# Mutations in a minibinder against large ribosomal subunit protein bL9

The target was large ribosomal subunit protein bL9 from Candidatus Coatesbacteria.

Target sequence: MNVILIQDVDKLGKRGDVVTVSDGYARNYLLPRKMAKRATPSNIEAYKREAHLEEKRAQKQIERAKIIRDGLRDVVLNFKMKAGDDGKLFGSITTKDISEELANLGHKIDKHRIKLYEPIRNTGSYNVEVELAGDIRVTLPVIVVKE

Starting binder sequence: SREIYEKILLALTYLSVEPREKMKALRKKAKEDGDLKEEYESFKEKYLPFQKGISKIQRILLKLIEEE

Modelled complex:
Amino acid sequence: MNVILIQDVDKLGKRGDVVTVSDGYARNYLLPRKMAKRATPSNIEAYKREAHLEEKRAQKQIERAKIIRDGLRDVVLNFKMKAGDDGKLFGSITTKDISEELANLGHKIDKHRIKLYEPIRNTGSYNVEVELAGDIRVTLPVIVVKE
Amino acid sequence: SREIYEKILLALTYLSVEPREKMKALRKKAKEDGDLKEEYESFKEKYLPFQKGISKIQRILLKLIEEE
């Protein structure tokens, strides 16, 4: 049976490849799991149209991410926190706190895009990375002072 | 010198705190009561340029501190 792969299938091929497989493998594994379709001219054309639209959407996301990155270029996040004389915060600053501060500055950035290895627990200056799309990233300075 | 840049950096952080807290409070109130939206938008119009100005200066200072 000839099938067009609608996702990458290990040891078989890449998404969009037309491959010949046993009828049993197609009917019992690939087709029921929607990992492939029968390689009819109609299915091949439909796949190509959908793949083109997906490429355009991905490129649009990259362009939007570059605009967001450029809008964050001059941003600095300032926090005043209760801390001991050694500079240790009584609390911490999390990705949620950073996301909320960005929203206060007019930037909607989901907390899951904000990369902290651990919550900030001391005063000082920090560089926090925000992942936007693909390889598009921006580094935000975070300044934490004692109250 | 590095010490002067660091002192100015911290002073700007302290200067930003009270307006930041007012902005957060107004934003929260405007979500809860639509009648307060006008007050929020009016303050936001002054707050965002003020904070953007502070942030630009802080970025310059951070670069100068790093170069020391």

All structures and binding outcomes below are computed predictions, and none comes from an experiment.

## The target's Arg73–Val76 segment and neighbouring strands

Y14F and R59Q were introduced together into the starting design, the first template. Binder Tyr14, in helix 1, lay against target Lys80 and Val145 and hydrogen-bonded to the Lys146 backbone. Arg59, in helix 2, bonded to the backbones of target Arg73, Val75 and Thr139. The predicted effect was strongly negative. Phe14 lost the hydrogen bond, and Gln59 kept only the bond to Arg73, probably because glutamine lacks arginine's reach and array of donors.

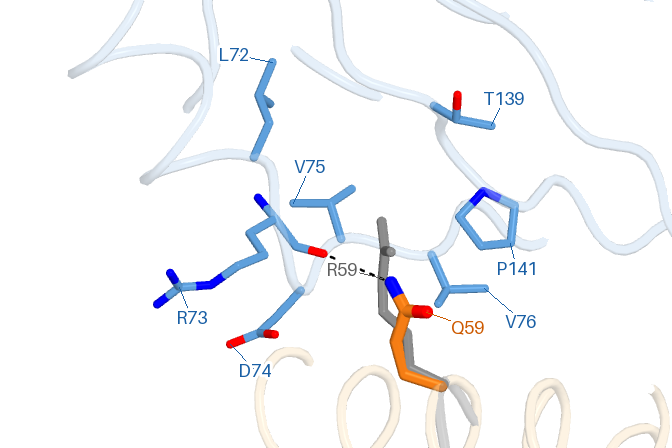
R59Q near target Arg73, Val75 and Thr139, with the old side chain in gray, the new one in orange and target residues in blue. These views use one predicted model apiece and draw its polar contacts as dashes; the discussion ignores those that don't recur across predictions.

L9W and R59L altered Leu9, which rested on target Ile143, and the backbone-binding Arg59. Predicted affinity was much lower, and the binder could not be placed reliably. A leucine side chain cannot donate hydrogen bonds and tryptophan may have been too large, but the two effects were not separated.

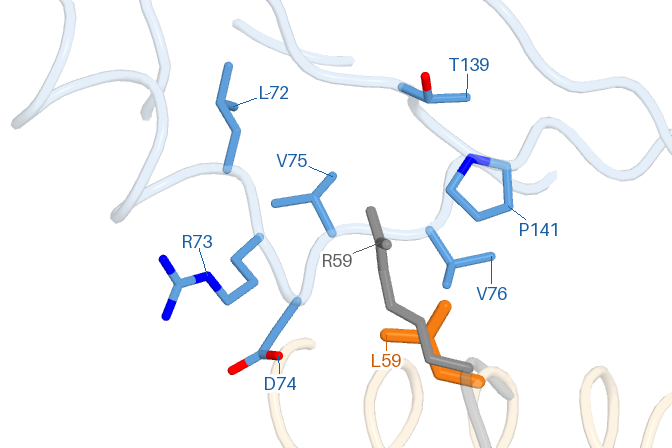
R59L beside target Arg73, Val75, Thr139 and Pro141.

## Around target Glu101, Asn104 and Leu105

M23S shortened a helix 1 methionine that leaned on target Asn104. This mutant came out ahead in the prediction and became the template. Ser23 hydrogen-bonded to Asn104, suggesting that a small side chain suited this polar neighbour better than a long, nonpolar one.

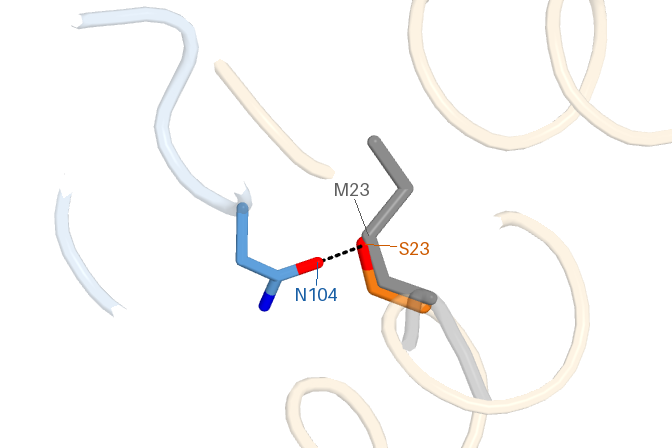
M23S next to target Asn104.

L48I changed a helix 2 leucine in contact with target Leu105. The result was a predicted loss. Ile48 still touched Leu105, so the contacts offered no explanation, although branching nearer the backbone can hinder both packing and helix formation.

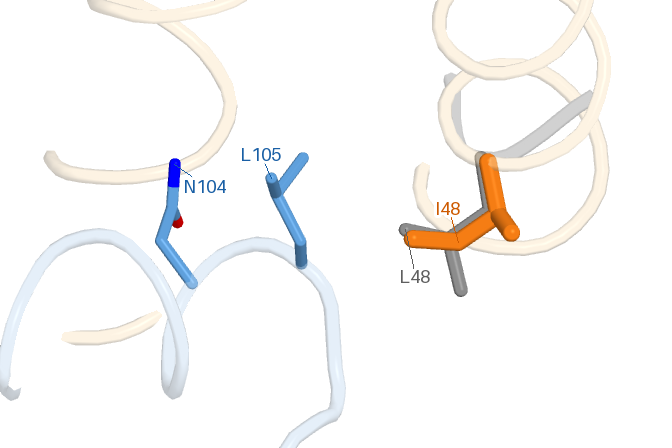
L48I with target Asn104 and Leu105.

S23P replaced the serine bonded to target Asn104. Predicted affinity was essentially unchanged, and the template kept serine. Pro23 rested against Asn104, while binder Arg20 lost its salt bridge to target Glu101 and Ser16 gained a bond to target Asn78. Small size may have mattered more at position 23 than the hydrogen bond.

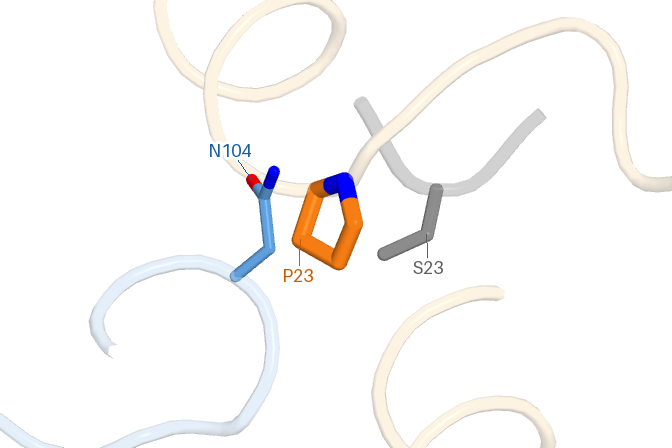
S23P facing target Asn104.

R20T was paired with K56R. Arg20 had bonded to the target's Asn78 backbone and formed a salt bridge with Glu101, while Lys56, in helix 2, touched target Asp74. The predicted effect was positive, and both mutations joined M23S in the template. Thr20 only grazed the target, but Arg56 formed a salt bridge with Asp74, which binder Lys52 now also touched. The new charge pair may have helped, though neither mutation was tested alone.

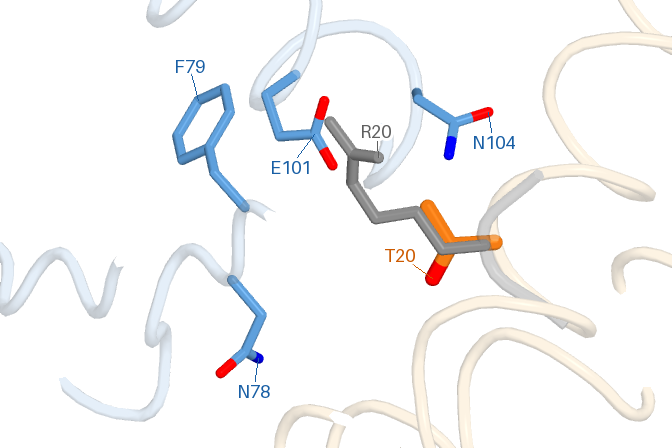
R20T among target Asn78, Phe79, Glu101 and Asn104.

Y14A and K24Q removed the ring lying on target Lys80 and Val145, along with a lysine that in this template formed a salt bridge with target Glu101. The mutant was expected to be a weaker binder. Ala14 made no lasting contact, and Gln24 offered Glu101 only a neutral hydrogen bond. Either loss could have contributed, and a new salt bridge from binder Arg27 to target Glu100 apparently did not compensate.

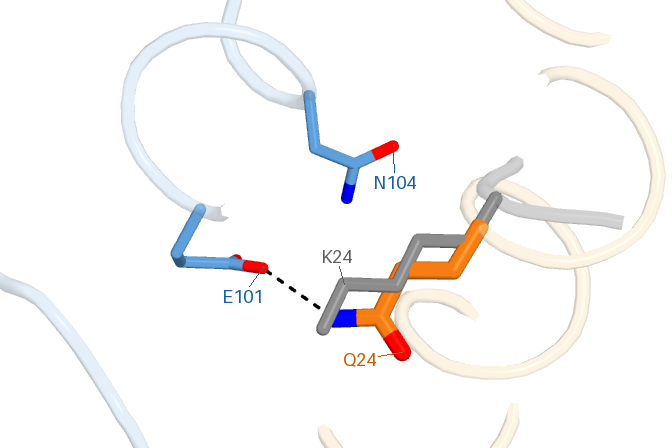
K24Q beside target Glu101 and Asn104.

## The strand face around target Asn78 and Lys80

L48M and Q58F both fell in helix 2, where Leu48 touched target Leu105 and Gln58 lay on target Val76 and hydrogen-bonded to Asn78. The mutant came out far behind in the prediction, without a dependable binding arrangement. Phenylalanine cannot supply the bond to Asn78, a plausible cause, but Met48 may have shared responsibility.

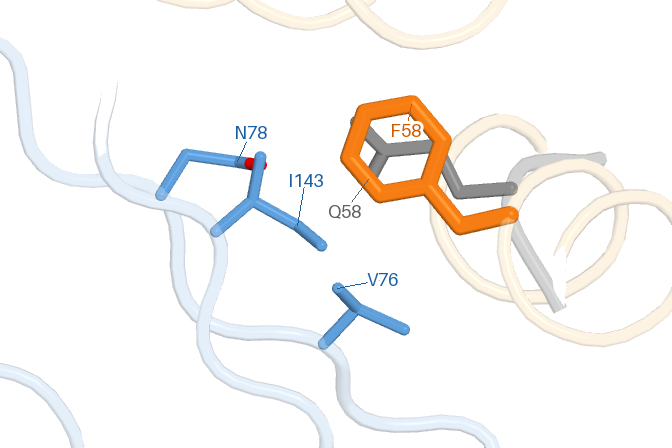
Q58F near target Val76, Asn78 and Ile143.

Y14E and T20L changed the tyrosine over target Lys80 and Val145 and the threonine that skimmed target Glu101 and Asn104. A large predicted loss followed. Glu14 formed a salt bridge with Lys80 but gave up Val145 and Lys146, while Leu20 settled against Glu101 and Asn104. A charge near the nonpolar valine, or a leucine covering polar groups, may have cost more than the new contacts returned.

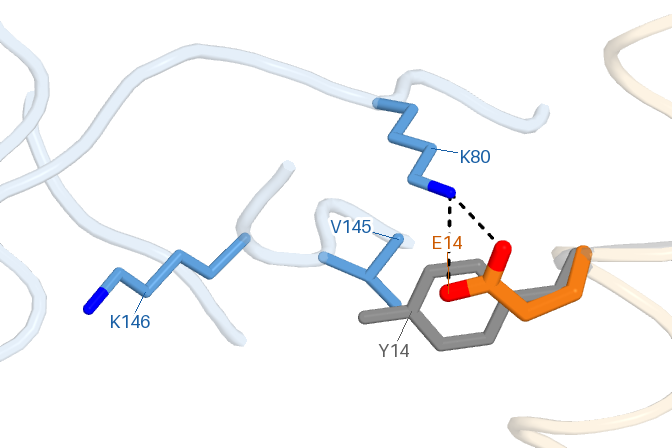
Y14E with target Lys80, Val145 and Lys146.

V17R and K24M replaced the valine touching target Lys80 and the lysine paired with target Glu101. The predicted effect was neutral, and neither was kept. Arg17 bonded to the target's Asn78 backbone and formed its own salt bridge with Glu101, while Met24 lay along Glu100, Glu101 and Asn104. One positive charge seemed to have stood in for another.

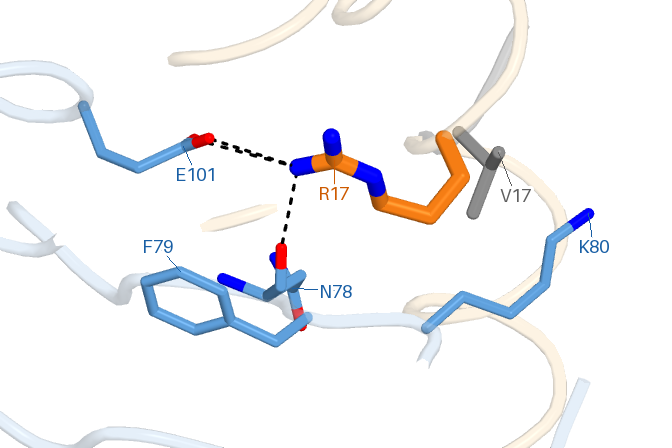
V17R among target Asn78, Phe79, Lys80 and Glu101.

T20Q lengthened the threonine at the fringe of target Glu101 and Asn104, and R56K reverted the arginine paired with target Asp74. The mutant drew level with the template in the prediction and was not adopted. Gln20 bonded to Glu101 and the Asn78 backbone, whereas Lys56 touched Asp74 without a salt bridge. These changes may have cancelled, or both may have been minor.

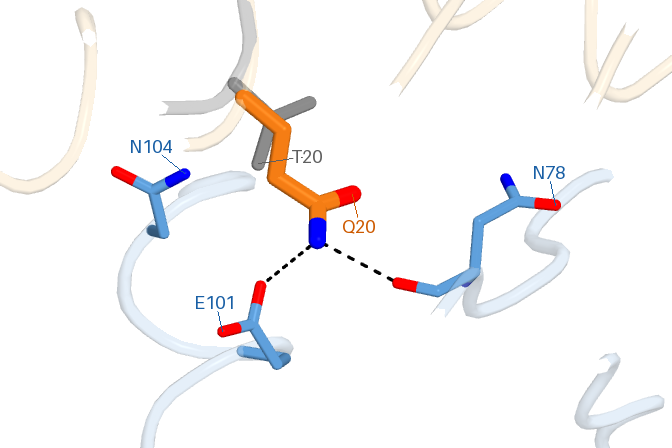
T20Q near target Asn78, Glu101 and Asn104.

L9F and S16D affected the leucine on target Ile143 and a helix 1 serine that lightly brushed target Asn78. Predicted affinity was far lower, and no trustworthy complex emerged. As with L9W, an aromatic ring may have crowded the site, but an aspartate at the interface could also have been unfavourable.

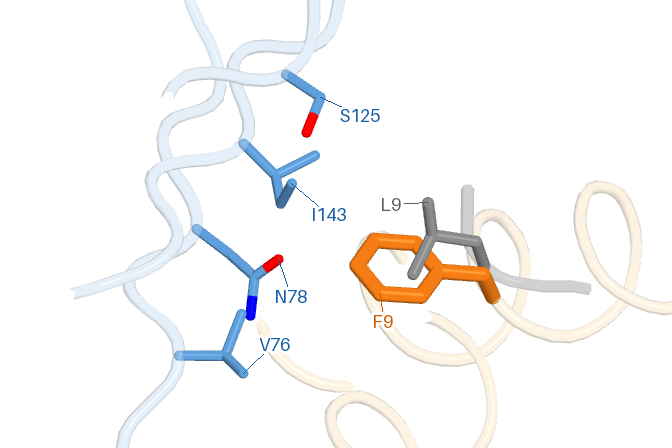
L9F with target Val76, Asn78, Ser125 and Ile143.

Y14L alone replaced the tyrosine spanning target Lys80, Val145 and Lys146. The prediction showed no appreciable change, and tyrosine was retained. Leu14 touched only Lys80, while binder Leu10 now reached Val145. The bond to Lys146 thus appeared dispensable, which pointed to R59Q as the likelier cause of the predicted loss in the Y14F/R59Q mutant.

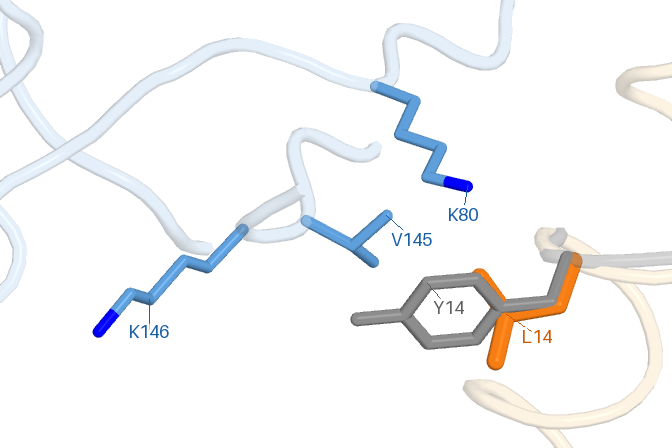
Y14L against target Lys80, Val145 and Lys146.

Q58H exchanged the glutamine that lay on target Val76 and bonded to Asn78. This mutant was expected to be a much weaker binder. His58 contacted Val76 and Ile143 but made no bond to Asn78. The rigid ring probably could not put a polar atom where the flexible amide had, and here no second mutation clouded the result.

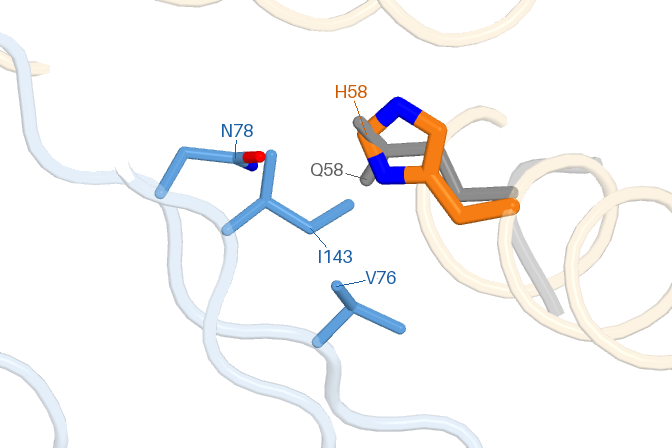
Q58H beside target Val76, Asn78 and Ile143.

R27Y and Q58V changed a helix 1 arginine resting on target Ala103 and the glutamine bonded to target Asn78. The predicted effect was severely negative, and the binder's placement was uncertain. Valine is too short and nonpolar to replace that bond, consistent with the other mutations at position 58, though the role of Tyr27 remained unknown.

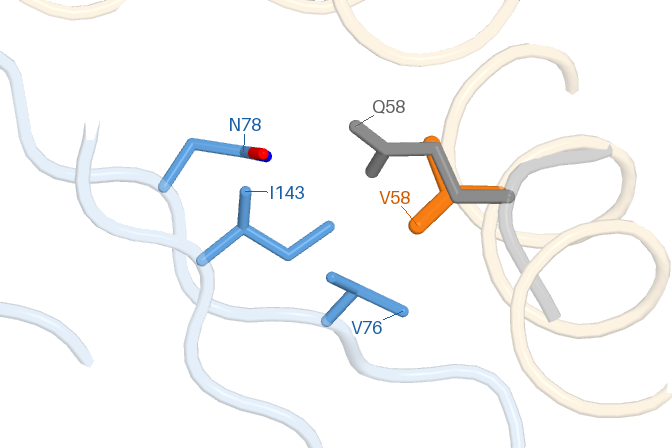
Q58V near target Val76, Asn78 and Ile143, with the mutant laid onto the template's pose.

## Beside target Val75 and Val76

S23Q and S55A replaced the serine bonded to target Asn104 and a helix 2 serine that touched target Val75 and Val76 and bonded to the Val76 backbone. The mutant came out behind in the prediction. Gln23 bonded to the Asn104 backbone, and Ala55 touched both valines without a hydrogen bond. Binder Thr13 lost its bond to target Asn78, and Tyr47 and Gln51 left target Leu105, perhaps because the longer residue at position 23 shifted the binder.

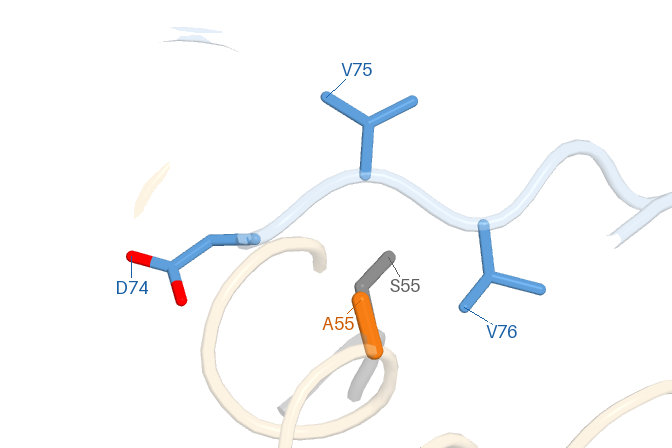
S55A with target Asp74, Val75 and Val76.

S16R accompanied S55A, altering the serine at the edge of target Asn78 and the one bonded to target Val76. There was neither a predicted gain nor a predicted loss, and the template stood. Arg16 took over hydrogen bonding to the Val76 backbone, while binder Arg59 lost its bond to target Thr139. Either Ala55 was tolerated in itself or Arg16 made up for it.

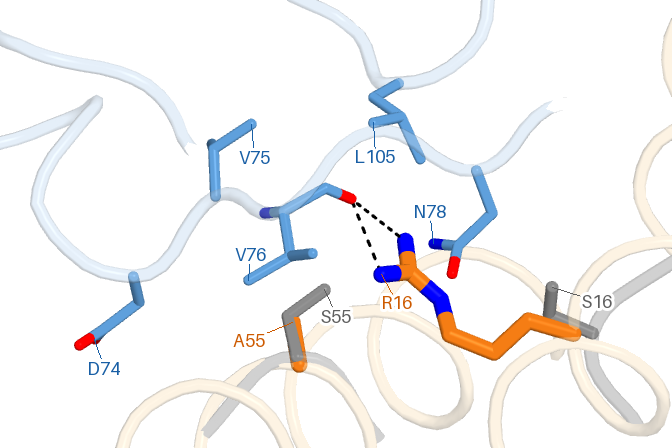
S55A and S16R near target Asp74, Val75, Val76, Asn78 and Leu105.

## The resulting design and the target's preferences

The best design carried R20T, M23S and K56R. It had a confidently modelled interface and higher predicted affinity than the starting binder.

Final binder sequence: SREIYEKILLALTYLSVEPTEKSKALRKKAKEDGDLKEEYESFKEKYLPFQKGISRIQRILLKLIEEE

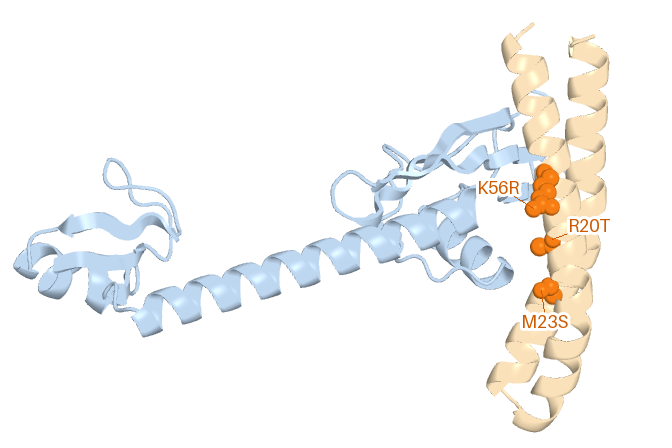
The whole final complex, with the target in pale blue, the binder in pale orange and side chains that differ from the start as orange spheres.

The predictions favored precisely placed polar groups in helix 2. The clearest case was binder Gln58, bonded to target Asn78. Arg59, bonded to the backbones of target Arg73, Val75 and Thr139, also appeared important, although it was only changed alongside other residues. The nonpolar contacts of binder Leu9 with target Ile143 and of Leu48 with target Leu105 were best left to leucine.

The predictions also favored a small residue at binder position 23, facing target Asn104, and tolerated tyrosine or leucine at position 14, over target Lys80. The best design offered positive charges to target Asp74 and Glu101, from Arg56 and Lys24, though other arrangements did about as well. The changes to avoid were histidine at position 58 and isoleucine at 48. On evidence from paired mutations only, so were nonpolar residues at 58, shorter ones at 59, aromatic rings at 9, and alanine or glutamate at 14.